The surface that the binder covered on this sulfur carrier protein from Alphaproteobacteria combined a largely nonpolar patch of strands and loops, several charged side chains around it, and the start of the C-terminal tail. The binder, a 94-residue minibinder, lay against it with its first and third helices. All structures and binding effects described here came from computation, and none was measured experimentally.

Target sequence: MQIDLNGQPTVTLAATLAQLIAERGLDAASVATAVNGEFVPRGLRDGTALTPGTRIEILSPMQGG

Starting binder: SAAQFARLVRSLRRIAFKLIRKFAEKTGGKFDEFVEKLKKGVERLVKELRAADKAGRIRITAMLIEIIFTLGDGLQGKISPEETARRIRAVLAQ

Each mutant carried two edits to the binder and was compared with the parent sequence, meaning the best design up to that point. Initially this was the starting binder.

The first mutant changed Ile15 to Tyr in helix 1 and Ile68 to Trp in helix 3. Both isoleucines had rested on target Phe39. The predicted verdict was greatly reduced binding. No reliable binding position emerged, so the new contacts were unknown, but two large rings may have crowded the space around the target's phenylalanine.

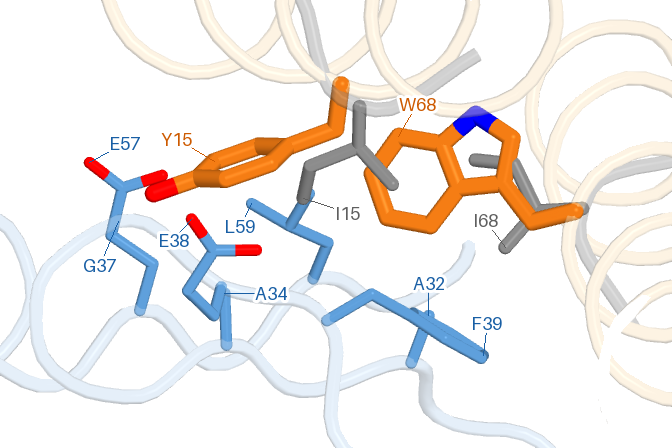
Ile15 to Tyr and Ile68 to Trp near target Phe39 and Leu59, with old side chains in gray, new ones in orange and target residues in blue. Throughout, dashed lines are the polar contacts of just the one model drawn; the description keeps to bonds found in a majority of the models.

Gln4 to Arg was paired with Ile68 to Gln. Gln4, in helix 1, had no lasting partner, while Ile68 lay against target Phe39. Predicted affinity was flagged as sharply down. The binder could not be placed with confidence, perhaps because a polar amide was a poor substitute for hydrocarbon beside that ring.

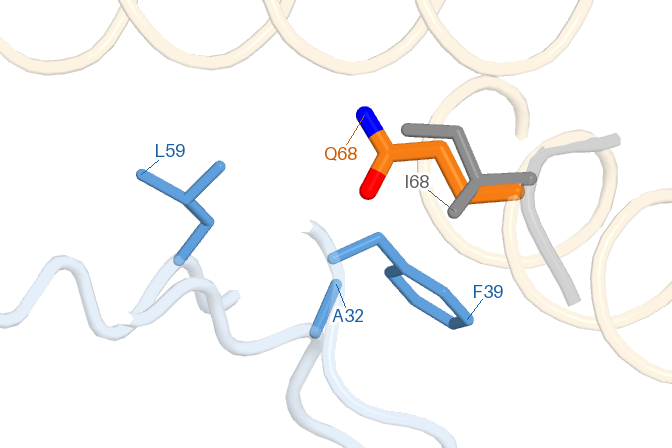
Ile68 to Gln, with target Ala32, Phe39 and Leu59.

Ser1 to Asp altered the binder's N-terminus, which had grazed target Gly65, and Leu19 to Arg altered a helix 1 contact with target Phe39. Owing to the pair, the complex was predicted to weaken greatly. Its geometry was uncertain, though a charge introduced beside the phenylalanine seemed the likelier cause.

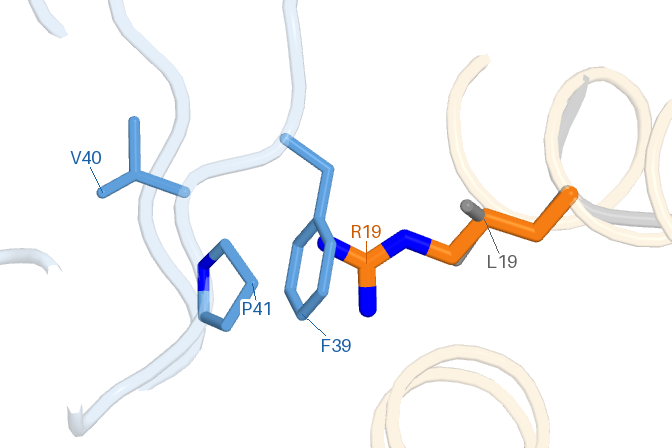
Leu19 to Arg, overlaid on the parent's pose, with target Phe39, Val40 and Pro41.

The next mutant took Arg7 to Ala and Gln76 to Val. From helix 1, Arg7 had lain along target Asn6 and Gly7 and hydrogen-bonded to the Asn6 backbone; from helix 3, Gln76 had touched target Pro41. The computed verdict was reduced binding. Neither shorter side chain kept a steady contact, which suggested that reach mattered at one or both positions.

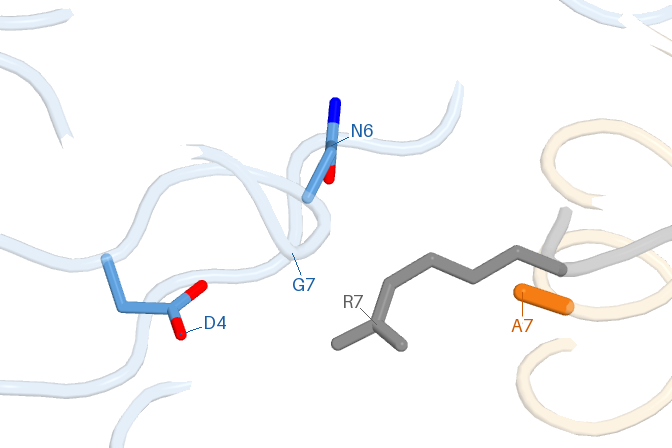
Arg7 to Ala, with target Asp4, Asn6 and Gly7.

Phe5 to Glu in helix 1 and Ala62 to Glu in helix 3 replaced residues that had met target Gly64 and Pro61, respectively. Modelled affinity registered as down. Glu5 reached target Met62 and Glu62 stayed on Pro61. Nearby, binder Leu49 and Arg57 picked up target Met62 and binder Lys54 met target Gly64, but binder Ile58 left Pro61. The added contacts apparently did not offset placing two acids along a nonpolar stretch.

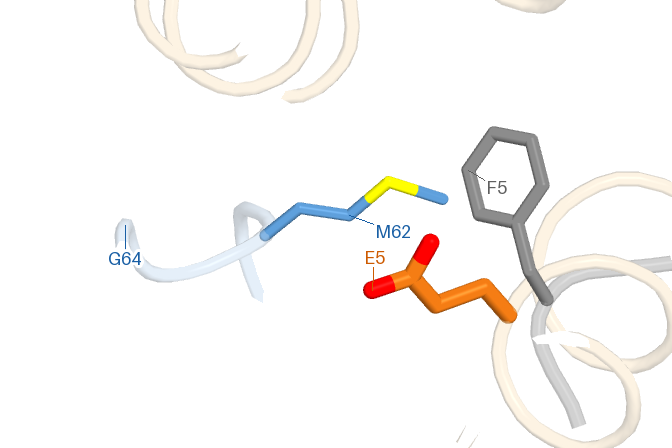
Phe5 to Glu, with target Met62 and Gly64.

Arg7 to Lys came with Arg57 to Phe in helix 3. The arginines had hydrogen-bonded to the target backbone at Asn6 and Gly64, respectively. With these edits, the modelled complex weakened considerably. Lys7 only brushed target Gly7, and Phe57 found no regular partner. Either lost bond could have contributed, and positive charge alone did not preserve the contacts at position 7.

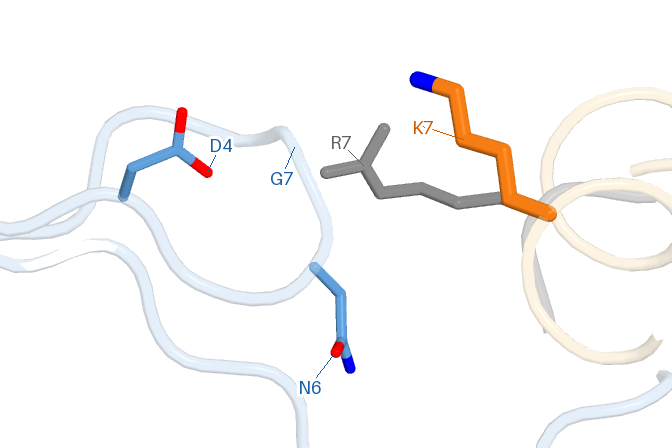
Arg7 to Lys beside target Asp4, Asn6 and Gly7.

Gln4 to Tyr and Ser11 to Tyr both fell in helix 1. Gln4 had no steady contact, whereas Ser11 had hydrogen-bonded to target Glu57 and touched target Leu59. The verdict was much poorer predicted binding. No dependable arrangement was found; plausibly, tyrosine was too long to put its hydroxyl where serine's had been.

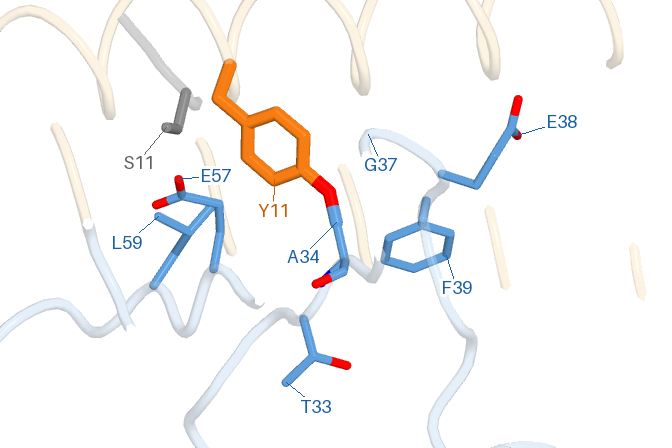
Ser11 to Tyr, with target residues including Glu57 and Leu59.

Ser1 to Phe was combined with Lys18 to Arg. Ser1 had skimmed target Gly65, and Lys18, in helix 1, had formed a salt bridge with target Glu38. The prediction marked affinity as down. Phe1 made no lasting contact, while Arg18 kept the bridge and also leaned on Glu38, so the contacts did not explain the decline.

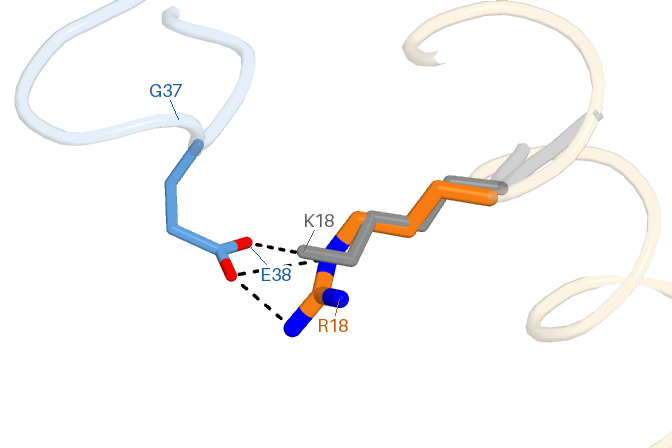
Lys18 to Arg, with target Gly37 and Glu38.

Arg14 to Ser in helix 1 accompanied Asp73 to Glu in helix 3. Arg14 had formed a salt bridge with target Glu57 and a hydrogen bond to the backbone of target Gly37; Asp73 had no steady partner. As a result of the two edits, the complex was expected to be far weaker. Ser14 fell out of contact, Glu73 scarcely reached target Arg42, and binder Lys18 lost its bridge to target Glu38. Binder Arg7 paired with Glu57 instead, seemingly without making up for Arg14.

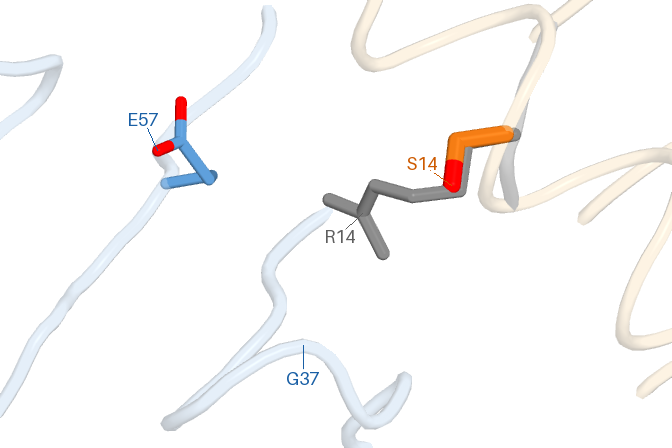
Arg14 to Ser, with target Gly37 and Glu57.

Another mutant changed Arg14 to Tyr and Arg57 to Glu, replacing the partner of target Gly37 and Glu57 and the partner of the target Gly64 backbone. The computed verdict was a large loss of binding. The binder had no well-defined placement. Removing two positive charges and adding a negative one probably suited this partly acidic site poorly.

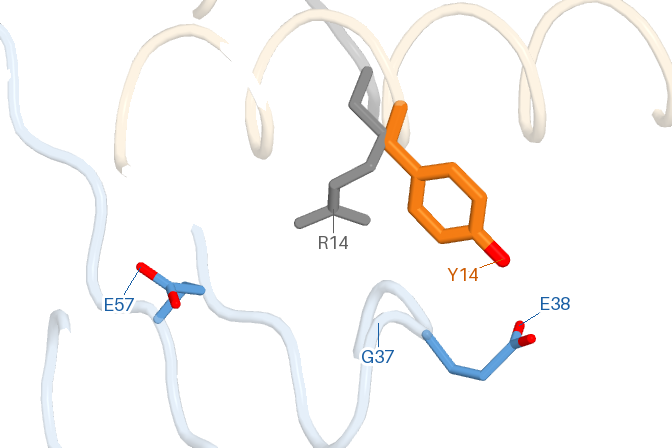
Arg14 to Tyr near target Gly37, Glu38 and Glu57.

Ile65 to Arg and Ile68 to Glu lay a turn apart in helix 3. Ile65 had nestled against target Ala32, Ser60 and Pro61, and Ile68 against target Phe39. Predicted affinity was flagged as steeply down. No trustworthy structure resulted, but a likely reason was the cost of stripping water from two charges to set them on a mostly nonpolar surface.

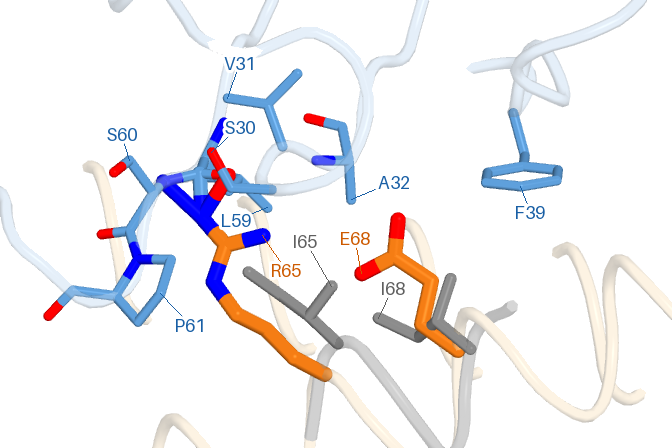
Ile65 to Arg and Ile68 to Glu, with target Ala32, Phe39, Ser60 and Pro61.

Arg14 to Phe and Ile15 to Val changed neighbours, the first of which had held target Gly37 and Glu57 and the second target Phe39. Owing to these edits, the predicted complex weakened greatly. Phe14 rested on Gly37, Val15 still met Phe39, and binder Arg7 again took up Glu57. All three replacements of Arg14 thus pointed to a need for its polar bonds, although none was tested alone.

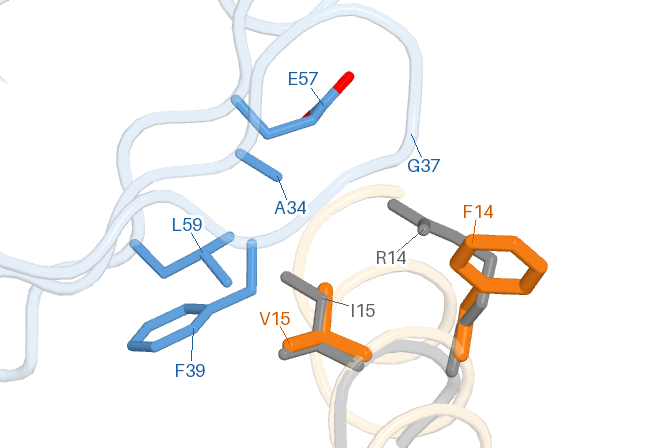
Arg14 to Phe and Ile15 to Val, with target Gly37, Phe39 and Glu57.

Phe17 to Met in helix 1 was joined by Gly72 to Ser in helix 3. Phe17 had no steady contact, and Gly72 had only just reached target Phe39. The predicted verdict was improved binding. Met17 remained without a partner, while Ser72 settled against Phe39. Binder Lys54 also gained target Gly65, and binder Lys22 lost its salt bridge to target Glu38. Serine may have filled a small gap beside the ring, though a contribution from Met17 could not be excluded. Both edits were carried into the new parent sequence.

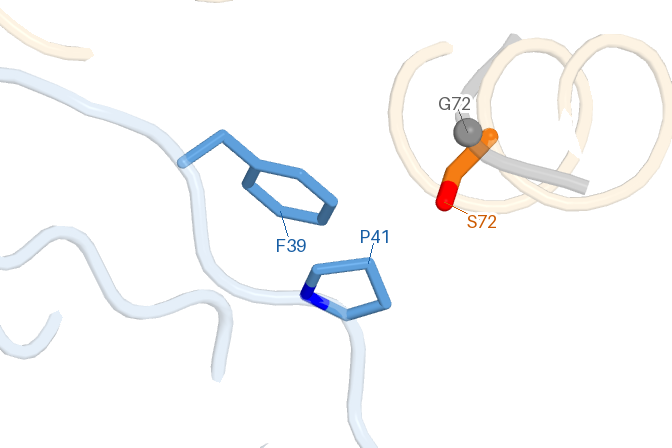
Gly72 to Ser, with target Phe39 and Pro41.

On that background, Arg7 to Lys was paired with Ile68 to Lys. Arg7 had lain along target Asn6 and Gly7, and Ile68 on target Phe39. Computed affinity registered as far down. The binding position was unresolved, but the result fitted the other mutants at position 68, where bulky, polar and charged replacements had all accompanied large losses.

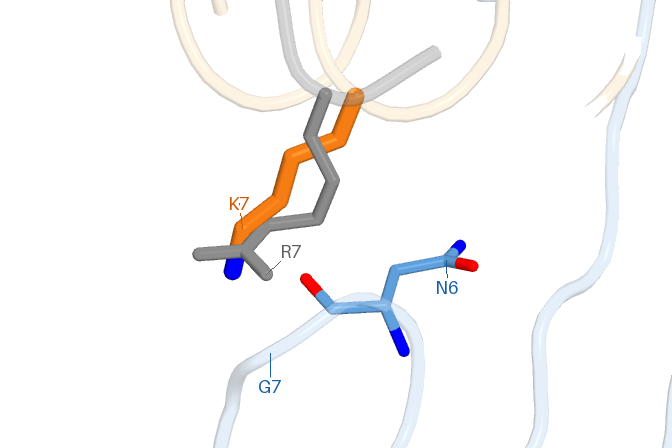
Arg7 to Lys, overlaid on the parent's pose, with target Asn6 and Gly7.

Ile58 to Val and Phe69 to His both sat in helix 3. Ile58 had touched target Pro61, and Phe69 had spread across target Val31, Ala32, Phe39 and Arg42. Owing to the pair, the complex was predicted to strengthen greatly. Val58 kept Pro61, while His69 stayed against Arg42 and hydrogen-bonded to the Val31 backbone. Binder Ile65 gained target Val31, and binder Asp73 formed a salt bridge with Arg42, although binder Phe5, Lys54 and Arg57 let go of the target's terminal glycines. The smaller, polar ring probably satisfied a backbone group that phenylalanine could only cover. This mutant became the parent sequence.

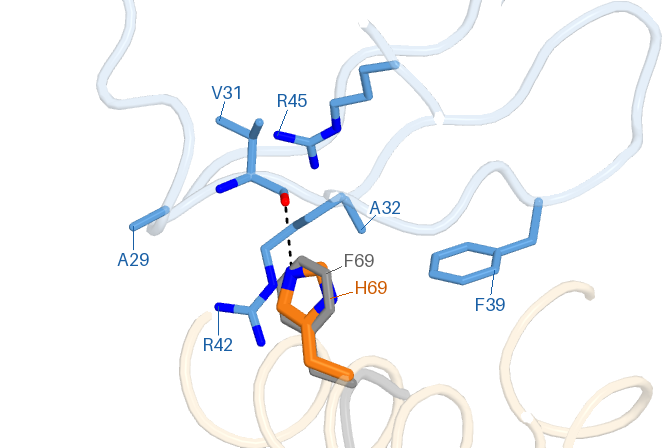
Phe69 to His, with target Val31, Ala32, Phe39 and Arg42.

Val58 to Ile restored the earlier residue on target Pro61, and His69 to Asn replaced the partner of target Val31 and Arg42. The modelled verdict was essentially unchanged binding. Ile58 kept Pro61, Asn69 kept the backbone bond without the Arg42 contact, and binder Leu8 gained target Gln63. Since this mutant differed from the previous parent only at position 69, a compact hydrogen-bonding residue there appeared sufficient for the gain. The parent sequence retained Val58 and His69.

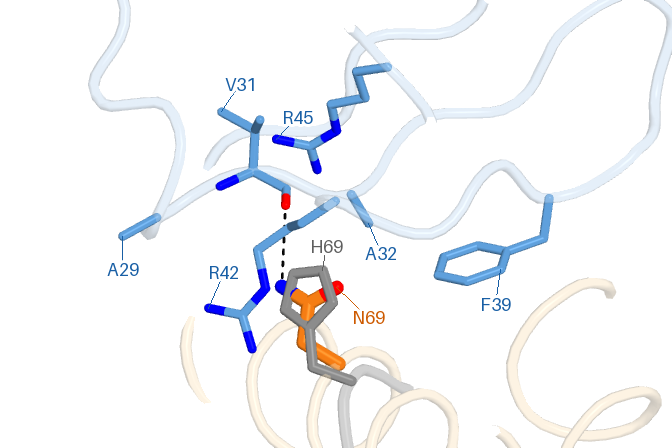
His69 to Asn, with target Val31, Ala32 and Arg42.

Arg7 to Gln was tried with His69 to Trp. Arg7 had engaged target Asn6 and Gly7, and His69 the target's Val31 backbone and Arg42. The prediction flagged affinity as sharply down. Gln7 made only glancing contact with that loop. Trp69 kept the backbone bond and pressed on target Ala29, Val31 and Arg42. The lost arginine bond, the larger ring, or both could have been responsible.

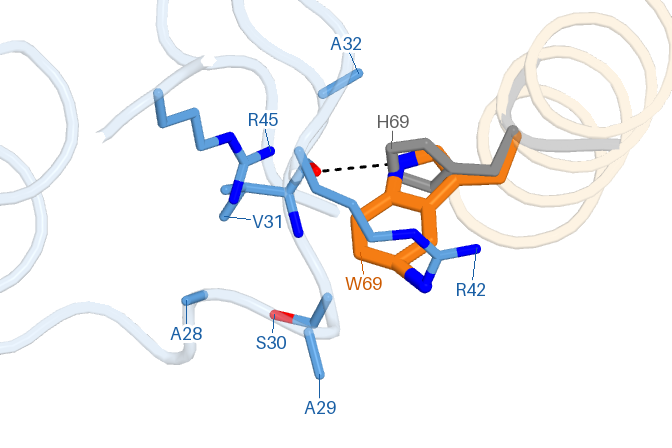
His69 to Trp, with target Ala29, Val31 and Arg42.

Leu12 to Trp, at a helix 1 contact with target Leu59, was also combined with His69 to Trp, at the contact with target Val31 and Arg42. With both edits, the computed complex became far weaker. Trp12 sprawled over target Ala32 through Ala34, Phe39, and Glu57 through Leu59, while Trp69 kept its hydrogen bond and widened its footprint. Binder Lys18, Lys22 and Lys54 gained contacts, but binder Ser11 and Arg14 both lost target Glu57, and Ser11 left Leu59. Bulk seemed to have displaced specific polar bonds.

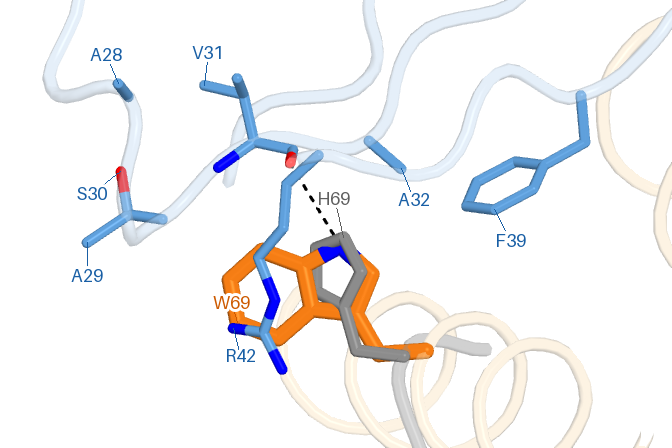
His69 to Trp among target Ala29, Ser30, Val31, Phe39 and Arg42.

Thr61 to Val in helix 3 was likewise paired with His69 to Trp. Thr61 had rested on target Pro61, and His69 had held target Val31 and Arg42. The predicted verdict was greatly reduced binding. Val61 stayed on Pro61, and Trp69 bonded to the Val31 backbone while touching target Ala29, Ser30, Val31 and Arg42. No lost contact explained the result. Tryptophan's presence in three much poorer mutants suggested that it was too large for position 69, although it always came with a second edit.

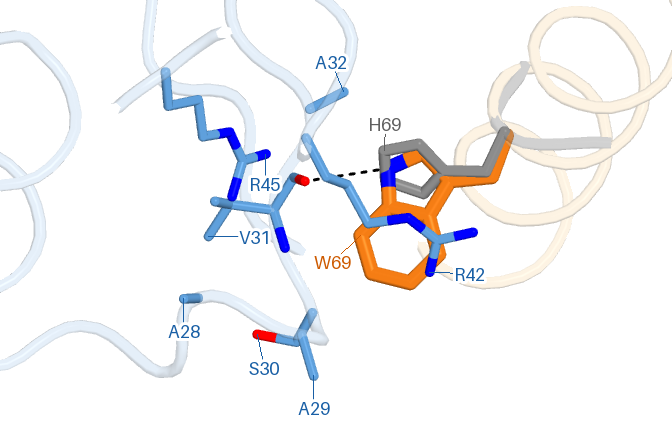
His69 to Trp beside target Ala29, Ser30, Val31 and Arg42.

The best design overall carried Phe17 to Met, Ile58 to Val, Phe69 to His and Gly72 to Ser. It was predicted to bind far better than the starting binder, and its interface was modelled with confidence.

Final binder: SAAQFARLVRSLRRIAMKLIRKFAEKTGGKFDEFVEKLKKGVERLVKELRAADKAGRVRITAMLIEIIHTLSDGLQGKISPEETARRIRAVLAQ

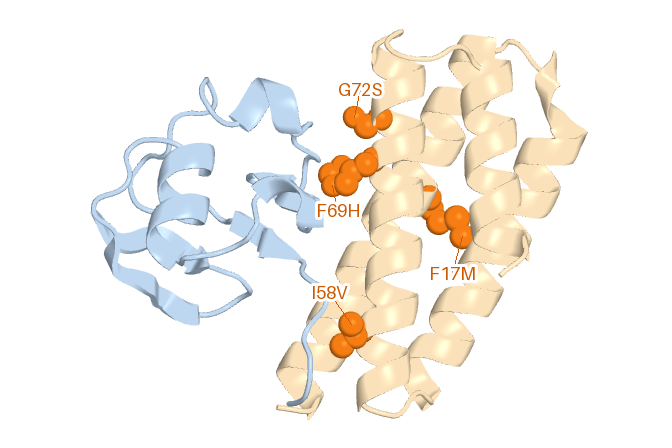
The whole final complex, with the target in pale blue, the binder in pale orange and the side chains that differ from the start as orange spheres.

Against this target, the predictions favored a nonpolar core of moderately sized side chains: binder Ile15, Leu19 and Ile68 on target Phe39, with a small serine at 72 beside them, and binder Leu8 and Leu12 on target Leu59. Around target Pro61 they favored binder Ile65, Thr61 and Ala62, with either valine or isoleucine at 58. Contacts with the target's terminal glycines appeared dispensable.

Around that core, they favored specific polar partners: binder Arg7 for the target Asn6 backbone, Ser11 and Arg14 for target Glu57, Lys18 for target Glu38, and Asp73 for target Arg42. Binder position 69 did best with histidine or asparagine, both compact and able to bond to the target Val31 backbone. The predictions disfavored mutants that put charges in the core, gave up Arg7 or Arg14, or introduced tyrosine or tryptophan at binder positions 11, 12, 15, 68 or 69, even where the larger ring touched more of the target.